Client: The target's only tryptophan sits on a strand at the site facing my nanobody. The target is the ribonuclease P protein component of a Flavobacteriales bacterium: MYKFPKKHRLCSQSDIERLFDENNYFIYENIKVYWNLVFSEENSIKVLFAVPKKIIPKAVHRNKIKRLTRESFRKNKKILKNKNKLHLGVIYLSPEIPNFNSLEEKIKVILQRINNRL

The starting nanobody is: QVQLQESGGGLVQAGGSLTLSCAVSGLIEYISKVGWFRQAPGKEREFVAAINWSGGSTYYTDSVKGRFTISRDNAKNTVFLQMNSLKPEDTAVYYCAADVFHTSVKFTRVKYADYWGQGTQVTVSS

Modelled complex:
């Protein structure tokens, strides 16, 4: 229970391109979520977190939001019961700098919605 | 974030017509699809018709094809279900629902609804 593990980071350029090209998404409370379920090999979850510079201009604020979002996801990822490879893109689109509790509640709903569609 | 309000339900004789309305408000820019579902007494809620919010593509359950038409008034953010040639088996509570997932998957399952209206009763007498 520590930093967001490297095995859960979506880093492959081809996988990232596929995630956005498939263009499966929803928006909840100014958080845009892309998702792609790949029917192959063992269960896994890989996630890309983004906070656009156009939305949050200061790097210190973007880094805080990324840290809070990663921690919220880490604490709650067991909500996802995926049986295949799941790729996620989580994009923060609010101009506000959230507190942890409000962000965590949004992430819980997001994960529940994804799980309902698996 | 999204509110749905149905209206237009009522009592109608078999062979008659009725128009249901669904007023959509709130964060409507997040909506992918809007649909109608119905629940007859003692039965599971089932899909009736849906419309893609963008582009206006429509689709229907087989039992209502050719009799029901779903449409949208973009100016008022209202979705309509025109029900013609009504039969007693169309008797149900009709629910408007919204799907906020932008995917190619059709909005035909209750579990895909992220928002529901309160429902409006349609009763078709023989």
């Amino acid at each position: 229970m520590y930093k967001f593990p490297k095995k859960h980071r979506l880093c492959s350029q081809s996988d990232i391109e596929r995630l956005f090209d498939e263009n499966n998404y929803f928006i909840y409370e100014n958080i845009k979520v892309y998702w792609n379920l790949v029917f192959s090999e063992e269960n896994s979850i890989k996630v890309l977190f983004a906070v656009p510079k156009k939305i949050i201009p200061k790097a210190v604020h973007r880094n805080k939001i990324k840290r809070l979002t990663r921690e919220s996801f880490r604490k709650n990822k067991k909500i996802l019961k995926n049986k295949n490879k799941l790729h996620l893109g989580v994009i923060y689109l609010s101009p506000e700098i959230p507190n942890f509790n409000s962000l965590e509640e949004k992430i819980k709903v997001i994960l529940q919605r994804i799980n309902n569609r698996l | 974030q999204v509110q749905l309000q149905e209206s237009g339900g009522g009592l109608v004789q078999a062979g008659g017509s009725l128009t249901l309305s669904c007023a959509v408000s709130g964060l409507i820019e997040y909506i992918s699809k809007v649909g109608w579902f119905r629940q007859a007494p003692g039965k599971e809620r089932e899909f009736v018709a849906a419309i893609n919010w963008s582009g206006g593509s429509t689709y229907y359950t087989d039992s209502v094809k050719g009799r029901f038409t779903i449409s949208r008034d973009n100016a008022k953010n209202t979705v309509f279900l025109q029900m013609n040639s009504l039969k007693p088996e169309d008797t149900a509570v009709y629910y408007c629902a919204a799907d906020v997932f932008h995917t190619s998957v059709k909005f035909t399952r209750v579990k895909y609804a992220d928002y529901w209206g309160q429902g409006t009763q349609v009763t078709v007498s023989s």

Consultant: I number each chain sequentially, without an antibody scheme. That tryptophan is Trp35, and the site also includes the Tyr25 to Tyr28 strand and a helix bearing Arg113, Asn116 and Arg117. All structures and binding effects here are computed estimates, untested by experiment.

Client: What's the binding outcome of Tyr30 to Phe in the binder's CDR1, with Val100 to Leu in CDR3?

Consultant: A predicted reduction, with no reliable pose. Tyr30 rests on target Ile27 and hydrogen-bonds to target Asn30, while Val100 only grazes the site. Phe lacks the hydroxyl and Leu adds bulk, but their effects can't be separated.

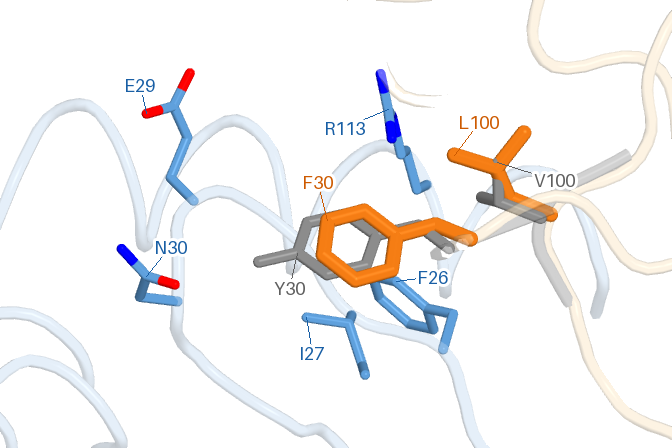
Tyr30 to Phe and Val100 to Leu near target Phe26, Ile27 and Asn30, with old side chains gray, new ones orange and target residues blue. The close-ups each come from a single predicted structure, whose polar contacts are dashed; the text goes by what most predictions agree on, which may be fewer bonds.

Client: True or false: Tyr112 to Trp, in CDR3, weakens binding.

Consultant: True, as modelled. Tyr112 lies against target Arg117 and hydrogen-bonds to it through the backbone. The mutant finds no convincing pose, perhaps because the larger ring fits poorly.

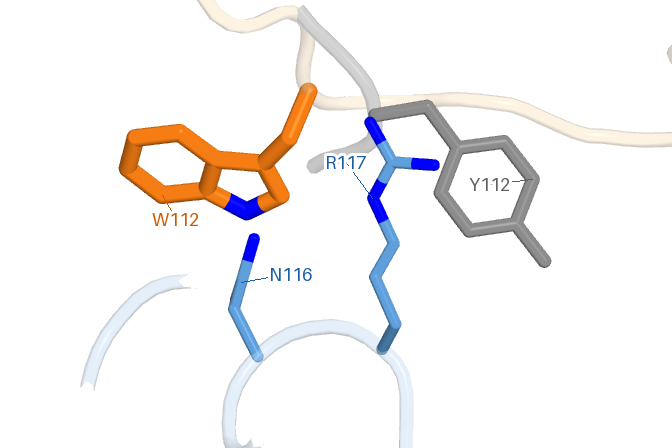
Tyr112 to Trp, overlaid on the earlier pose by target Asn116 and Arg117.

Client: Is the CDR3 mutant Phe101 to Arg a stronger binder?

Consultant: No, it's predicted to be weaker, and its placement is uncertain. Phe101 nestles among target Phe26, Trp35, Arg113 and Arg117. Arg probably forfeits that ring packing while facing like charges.

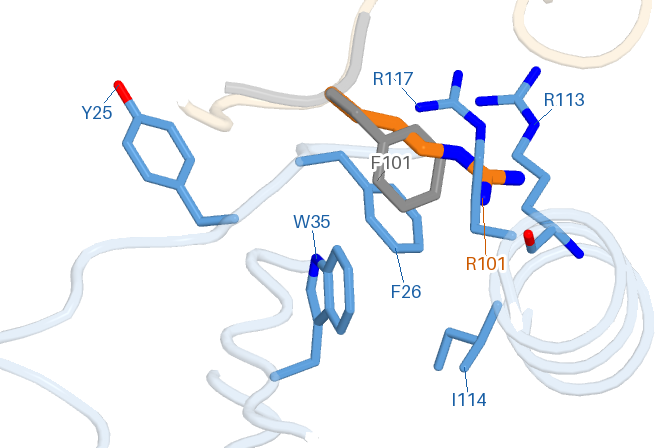
Phe101 to Arg, overlaid among target Phe26, Trp35, Arg113 and Arg117.

Client: Say we engineer Thr103 to Asp into CDR3. Gain, loss, or no real change?

Consultant: A large predicted gain, making this the incumbent, our best so far. Thr103 touches target Asn24 and Trp35; Asp keeps the Trp35 contact and forms a salt bridge with Arg117. That apparently outweighs the costs: binder Tyr112 loses its hydrogen bond to Arg117, binder Asp114 loses its bridge to it, and binder Lys33 brings positive charge nearby.

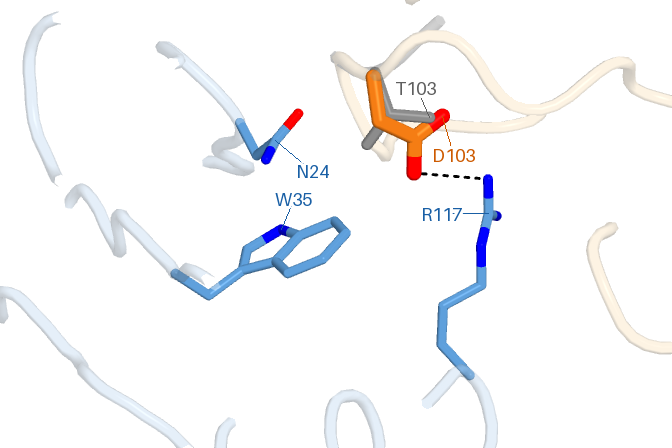
Thr103 to Asp beside target Asn24, Trp35 and Arg117.

Client: What comes of Phe101 to Asn on that incumbent?

Consultant: A steep computed reduction, without a dependable pose. A small polar amide presumably can't fill the space between the target's aromatic rings and arginines.

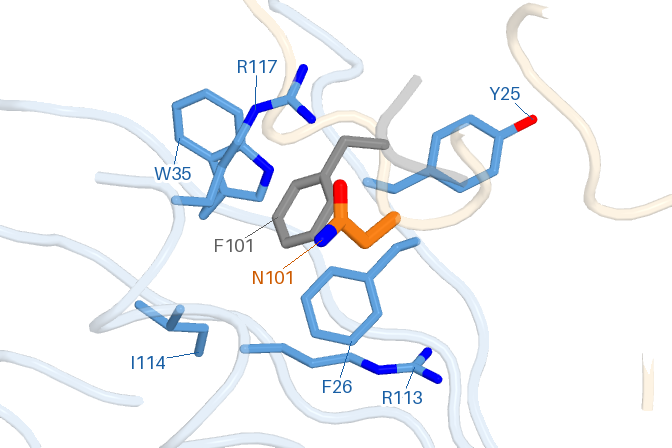
Phe101 to Asn, overlaid among target Phe26, Trp35, Arg113 and Arg117.

Client: True or false: Asp99 to Val, in CDR3, weakens binding.

Consultant: True, greatly, in the prediction, and no pose is trustworthy. Asp99 forms a salt bridge with target Arg117, which uncharged Val cannot do.

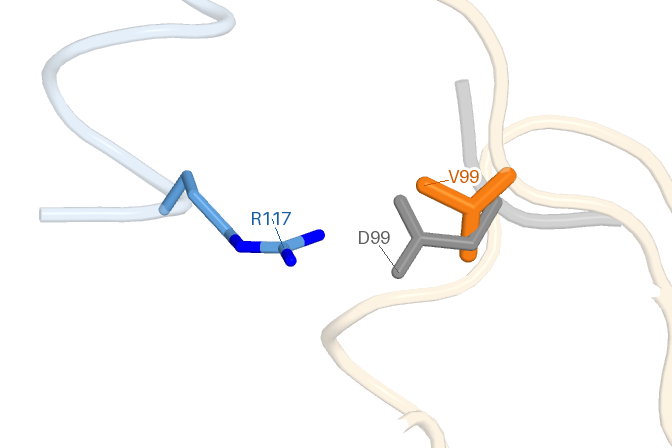
Asp99 to Val, overlaid near target Arg117.

Client: Does His102 to Tyr, also in CDR3, make a stronger binder?

Consultant: No, it's expected to be far weaker. His102 pairs backbone to backbone with target Tyr25, adds a side-chain hydrogen bond and packs against it. The mutant has no settled pose, suggesting Tyr can't reproduce that fit.

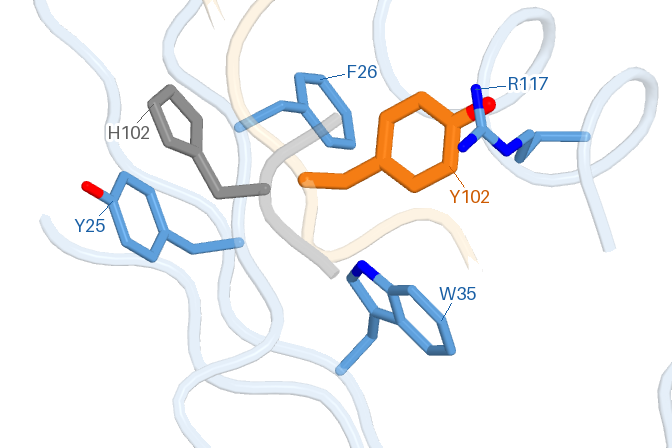
His102 to Tyr, overlaid by target Tyr25, Phe26 and Trp35.

Client: Say we combine Tyr30 to Ile with CDR3's Asp114 to Asn. Gain, loss, or no real change?

Consultant: A predicted gain, and both replacements carry forward. Ile30 keeps the hydrophobic contact with target Ile27, and Asn114 rests on target Arg113, which Asp114 only brushes by this stage. Binder Val105 also reaches target Arg117, while hydrogen bonds from binder Gln1 to Glu29 and binder His102 to Tyr25 drop out. Neither replacement can be credited alone.

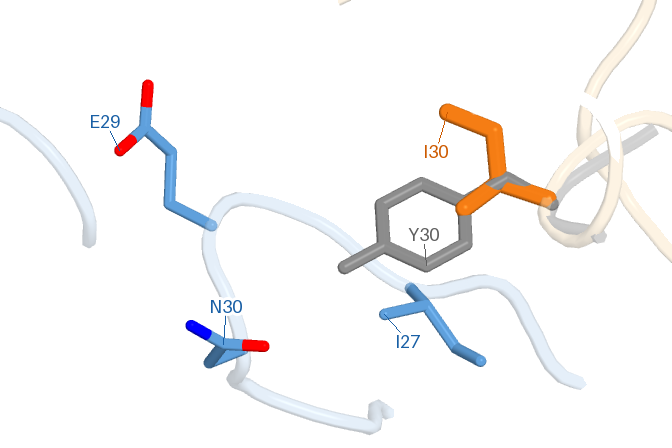
Tyr30 to Ile near target Ile27, Glu29 and Asn30.

Client: What's the outcome of Phe101 to Leu together with Tyr115 to His in CDR3?

Consultant: A large modelled reduction, with no credible pose. Leu is hydrophobic but lacks Phe's flat ring, and the shorter His may miss Tyr115's hydrogen bond to target Arg113. Either could be responsible.

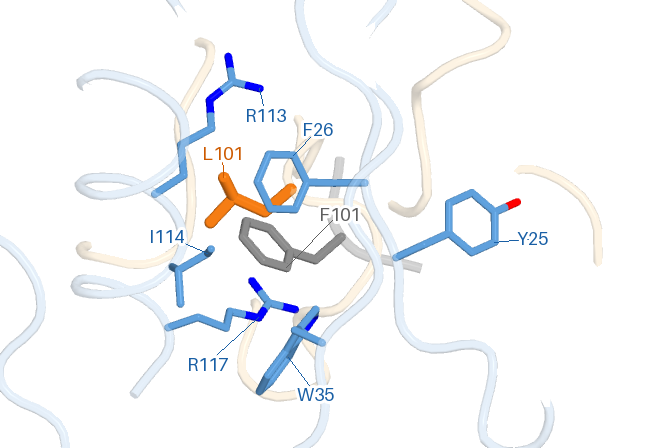
Phe101 to Leu, overlaid among target Phe26, Trp35, Arg113 and Arg117.

Client: True or false: Tyr112 to Asp weakens binding.

Consultant: False; predicted binding barely shifts, so the incumbent stays. Asp still lies against target Arg117 and adds a salt bridge, which may just compensate for the missing ring.

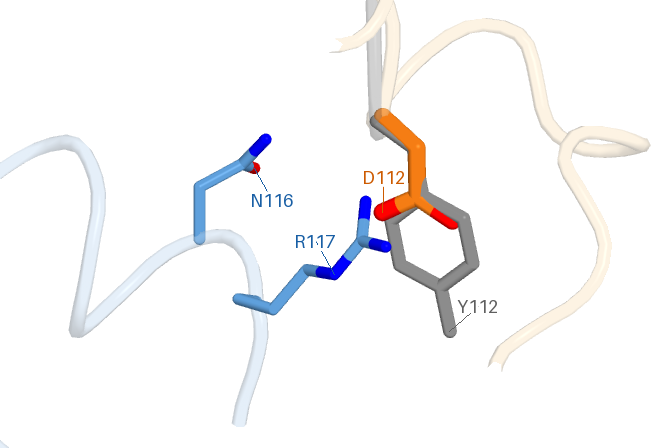
Tyr112 to Asp beside target Asn116 and Arg117.

Client: Is the CDR3 mutant Lys106 to Pro a stronger binder?

Consultant: Yes, stronger by prediction, and it becomes the incumbent. Neither residue touches the target consistently, and binder Val105 leaves target Arg117, so contacts don't explain it. Pro might stiffen the loop, or shedding positive charge might help.

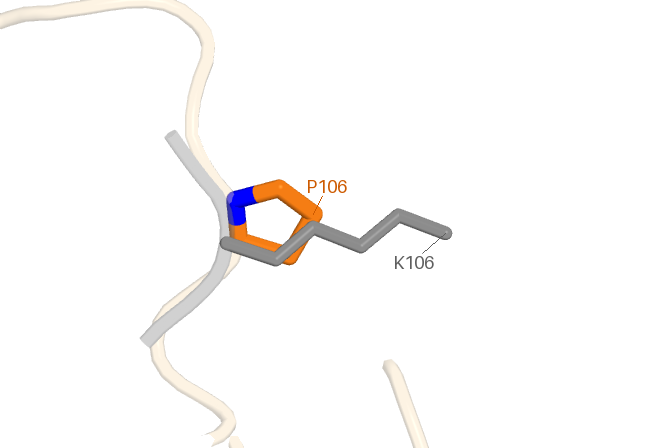
Lys106 to Pro, with no target residue close enough to draw.

Client: Suppose we pair Tyr112 to Ile with Tyr115 to His. Gain, loss, or no real change?

Consultant: A heavy predicted loss. The pose shifts, and neither new residue steadily meets the target, where the tyrosines engage Arg117 and Arg113. Binder Gln1 also leaves target Glu29. The blame can't be apportioned.

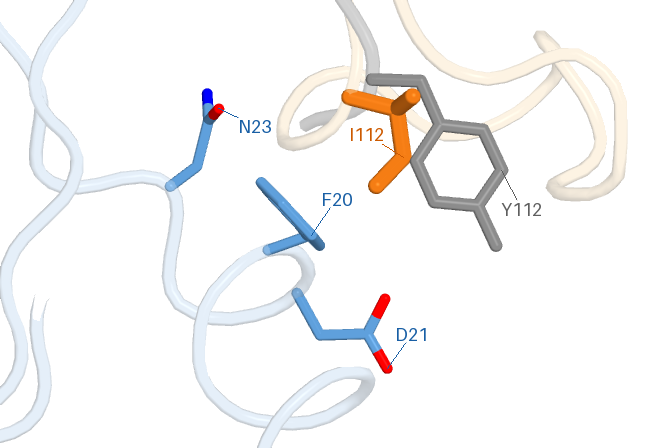
Tyr112 to Ile, with the old binder laid onto the new pose near target Phe20, Asp21 and Asn23.

Client: What's the binding outcome of Tyr112 to Arg?

Consultant: A sharp computed reduction. Arg still packs against target Arg117, but sets two positive charges together, so repulsion is the likely cause. Binder Gln1 again loses target Glu29.

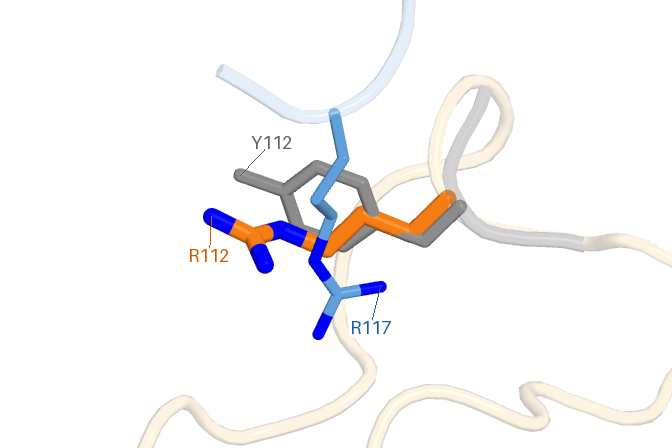
Tyr112 to Arg beside target Arg117.

Client: True or false: Asp99 to Ala weakens binding.

Consultant: True, by a wide predicted margin. The bridge to target Arg117 disappears, and Ala makes no lasting contact. Binder Val105 returns to Arg117 and binder Lys33 is no longer close to it, but apparently neither makes up the loss.

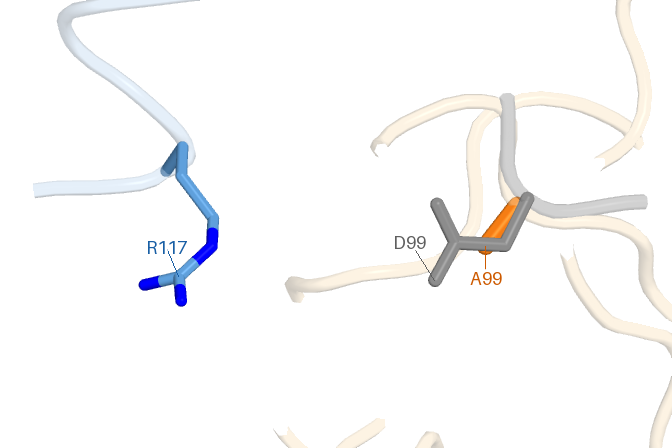
Asp99 to Ala near target Arg117.

Client: Is a mutant with Lys33 to Glu in CDR1 and His102 to Leu a stronger binder?

Consultant: No, it's modelled as far weaker, with an unresolved pose. Glu should suit target Arg117 better than Lys does, but Leu can't make the side-chain hydrogen bond to target Tyr25 that His102 shows again in this incumbent. I suspect Leu, though neither replacement is tried alone.

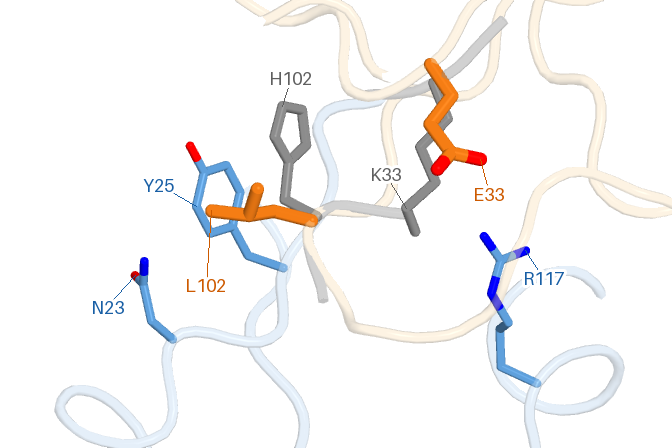
His102 to Leu and Lys33 to Glu near target Asn23, Tyr25 and Arg117.

Client: Say we put in Asp99 to Ser. Gain, loss, or no real change?

Consultant: A large expected loss, and no firm pose. Ser is polar but short and neutral. Taken with Val and Ala, this suggests the position needs its charge facing target Arg117.

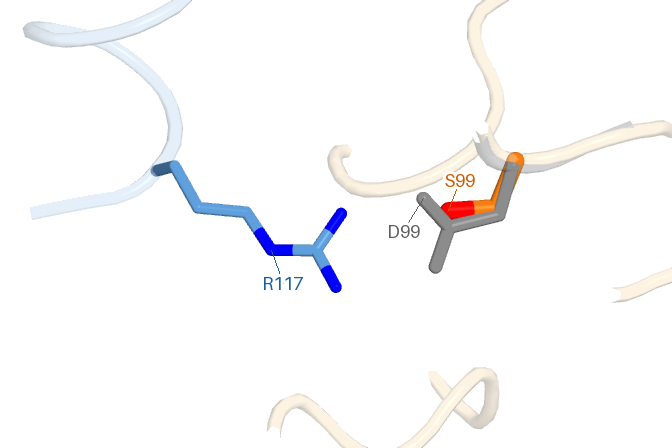
Asp99 to Ser, overlaid near target Arg117.

Client: What results from Tyr112 to Val?

Consultant: A predicted reduction. Val still touches target Arg117, but offers neither a broad ring nor an opposite charge. Binder Arg109 also moves near Arg117, which may repel it, and binder Gln1 loses target Glu29.

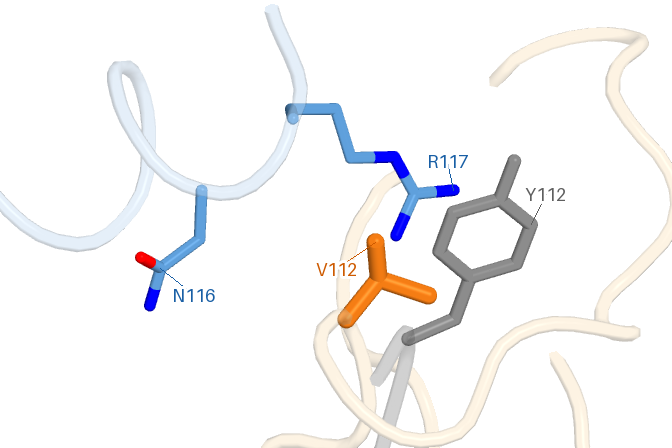
Tyr112 to Val beside target Asn116 and Arg117.

Client: True or false: Lys111 to His, in CDR3, weakens binding.

Consultant: False, predicted binding strengthens, and the replacement stays. Both residues hydrogen-bond to target Asn116 through their backbone, so contacts don't account for it. Less positive charge near the arginine-bearing helix may help.

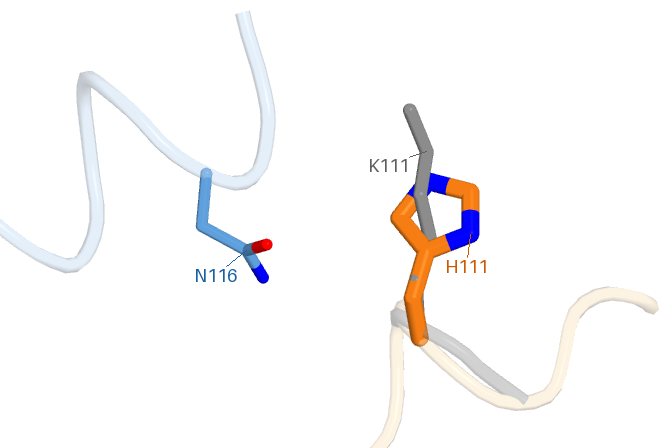
Lys111 to His beside target Asn116.

Client: Which design comes out best overall?

Consultant: That last mutant, carrying Tyr30 to Ile, Thr103 to Asp, Lys106 to Pro, Lys111 to His and Asp114 to Asn. It has a confidently modelled interface and is predicted to bind far better than the start: QVQLQESGGGLVQAGGSLTLSCAVSGLIEIISKVGWFRQAPGKEREFVAAINWSGGSTYYTDSVKGRFTISRDNAKNTVFLQMNSLKPEDTAVYYCAADVFHDSVPFTRVHYANYWGQGTQVTVSS

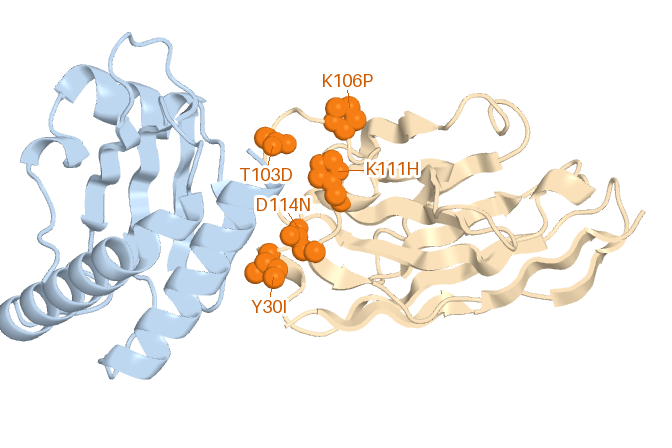
The final complex, with the target pale blue, the binder pale orange and side chains that differ from the start as orange spheres.

Client: So what does this target want from a binder?

Consultant: The predictions favor a CDR3 that meets target Arg117 with acidic side chains, binder Asp99 and Asp103. They favor Phe101's ring among target Phe26, Trp35, Arg113 and Arg117, and His102 paired with target Tyr25. Binder position 112 does best with Tyr or Asp against Arg117. Tyr115, bonded to target Arg113, seems worth keeping, though it is never changed alone. At the edges, binder Ile30 covers target Ile27, and His111 holds target Asn116 through its backbone.

They disfavor neutralizing Asp99, giving up Phe101 or His102, and placing Trp or Val at binder position 112. They also argue against adding positive side chains beside the target's arginines.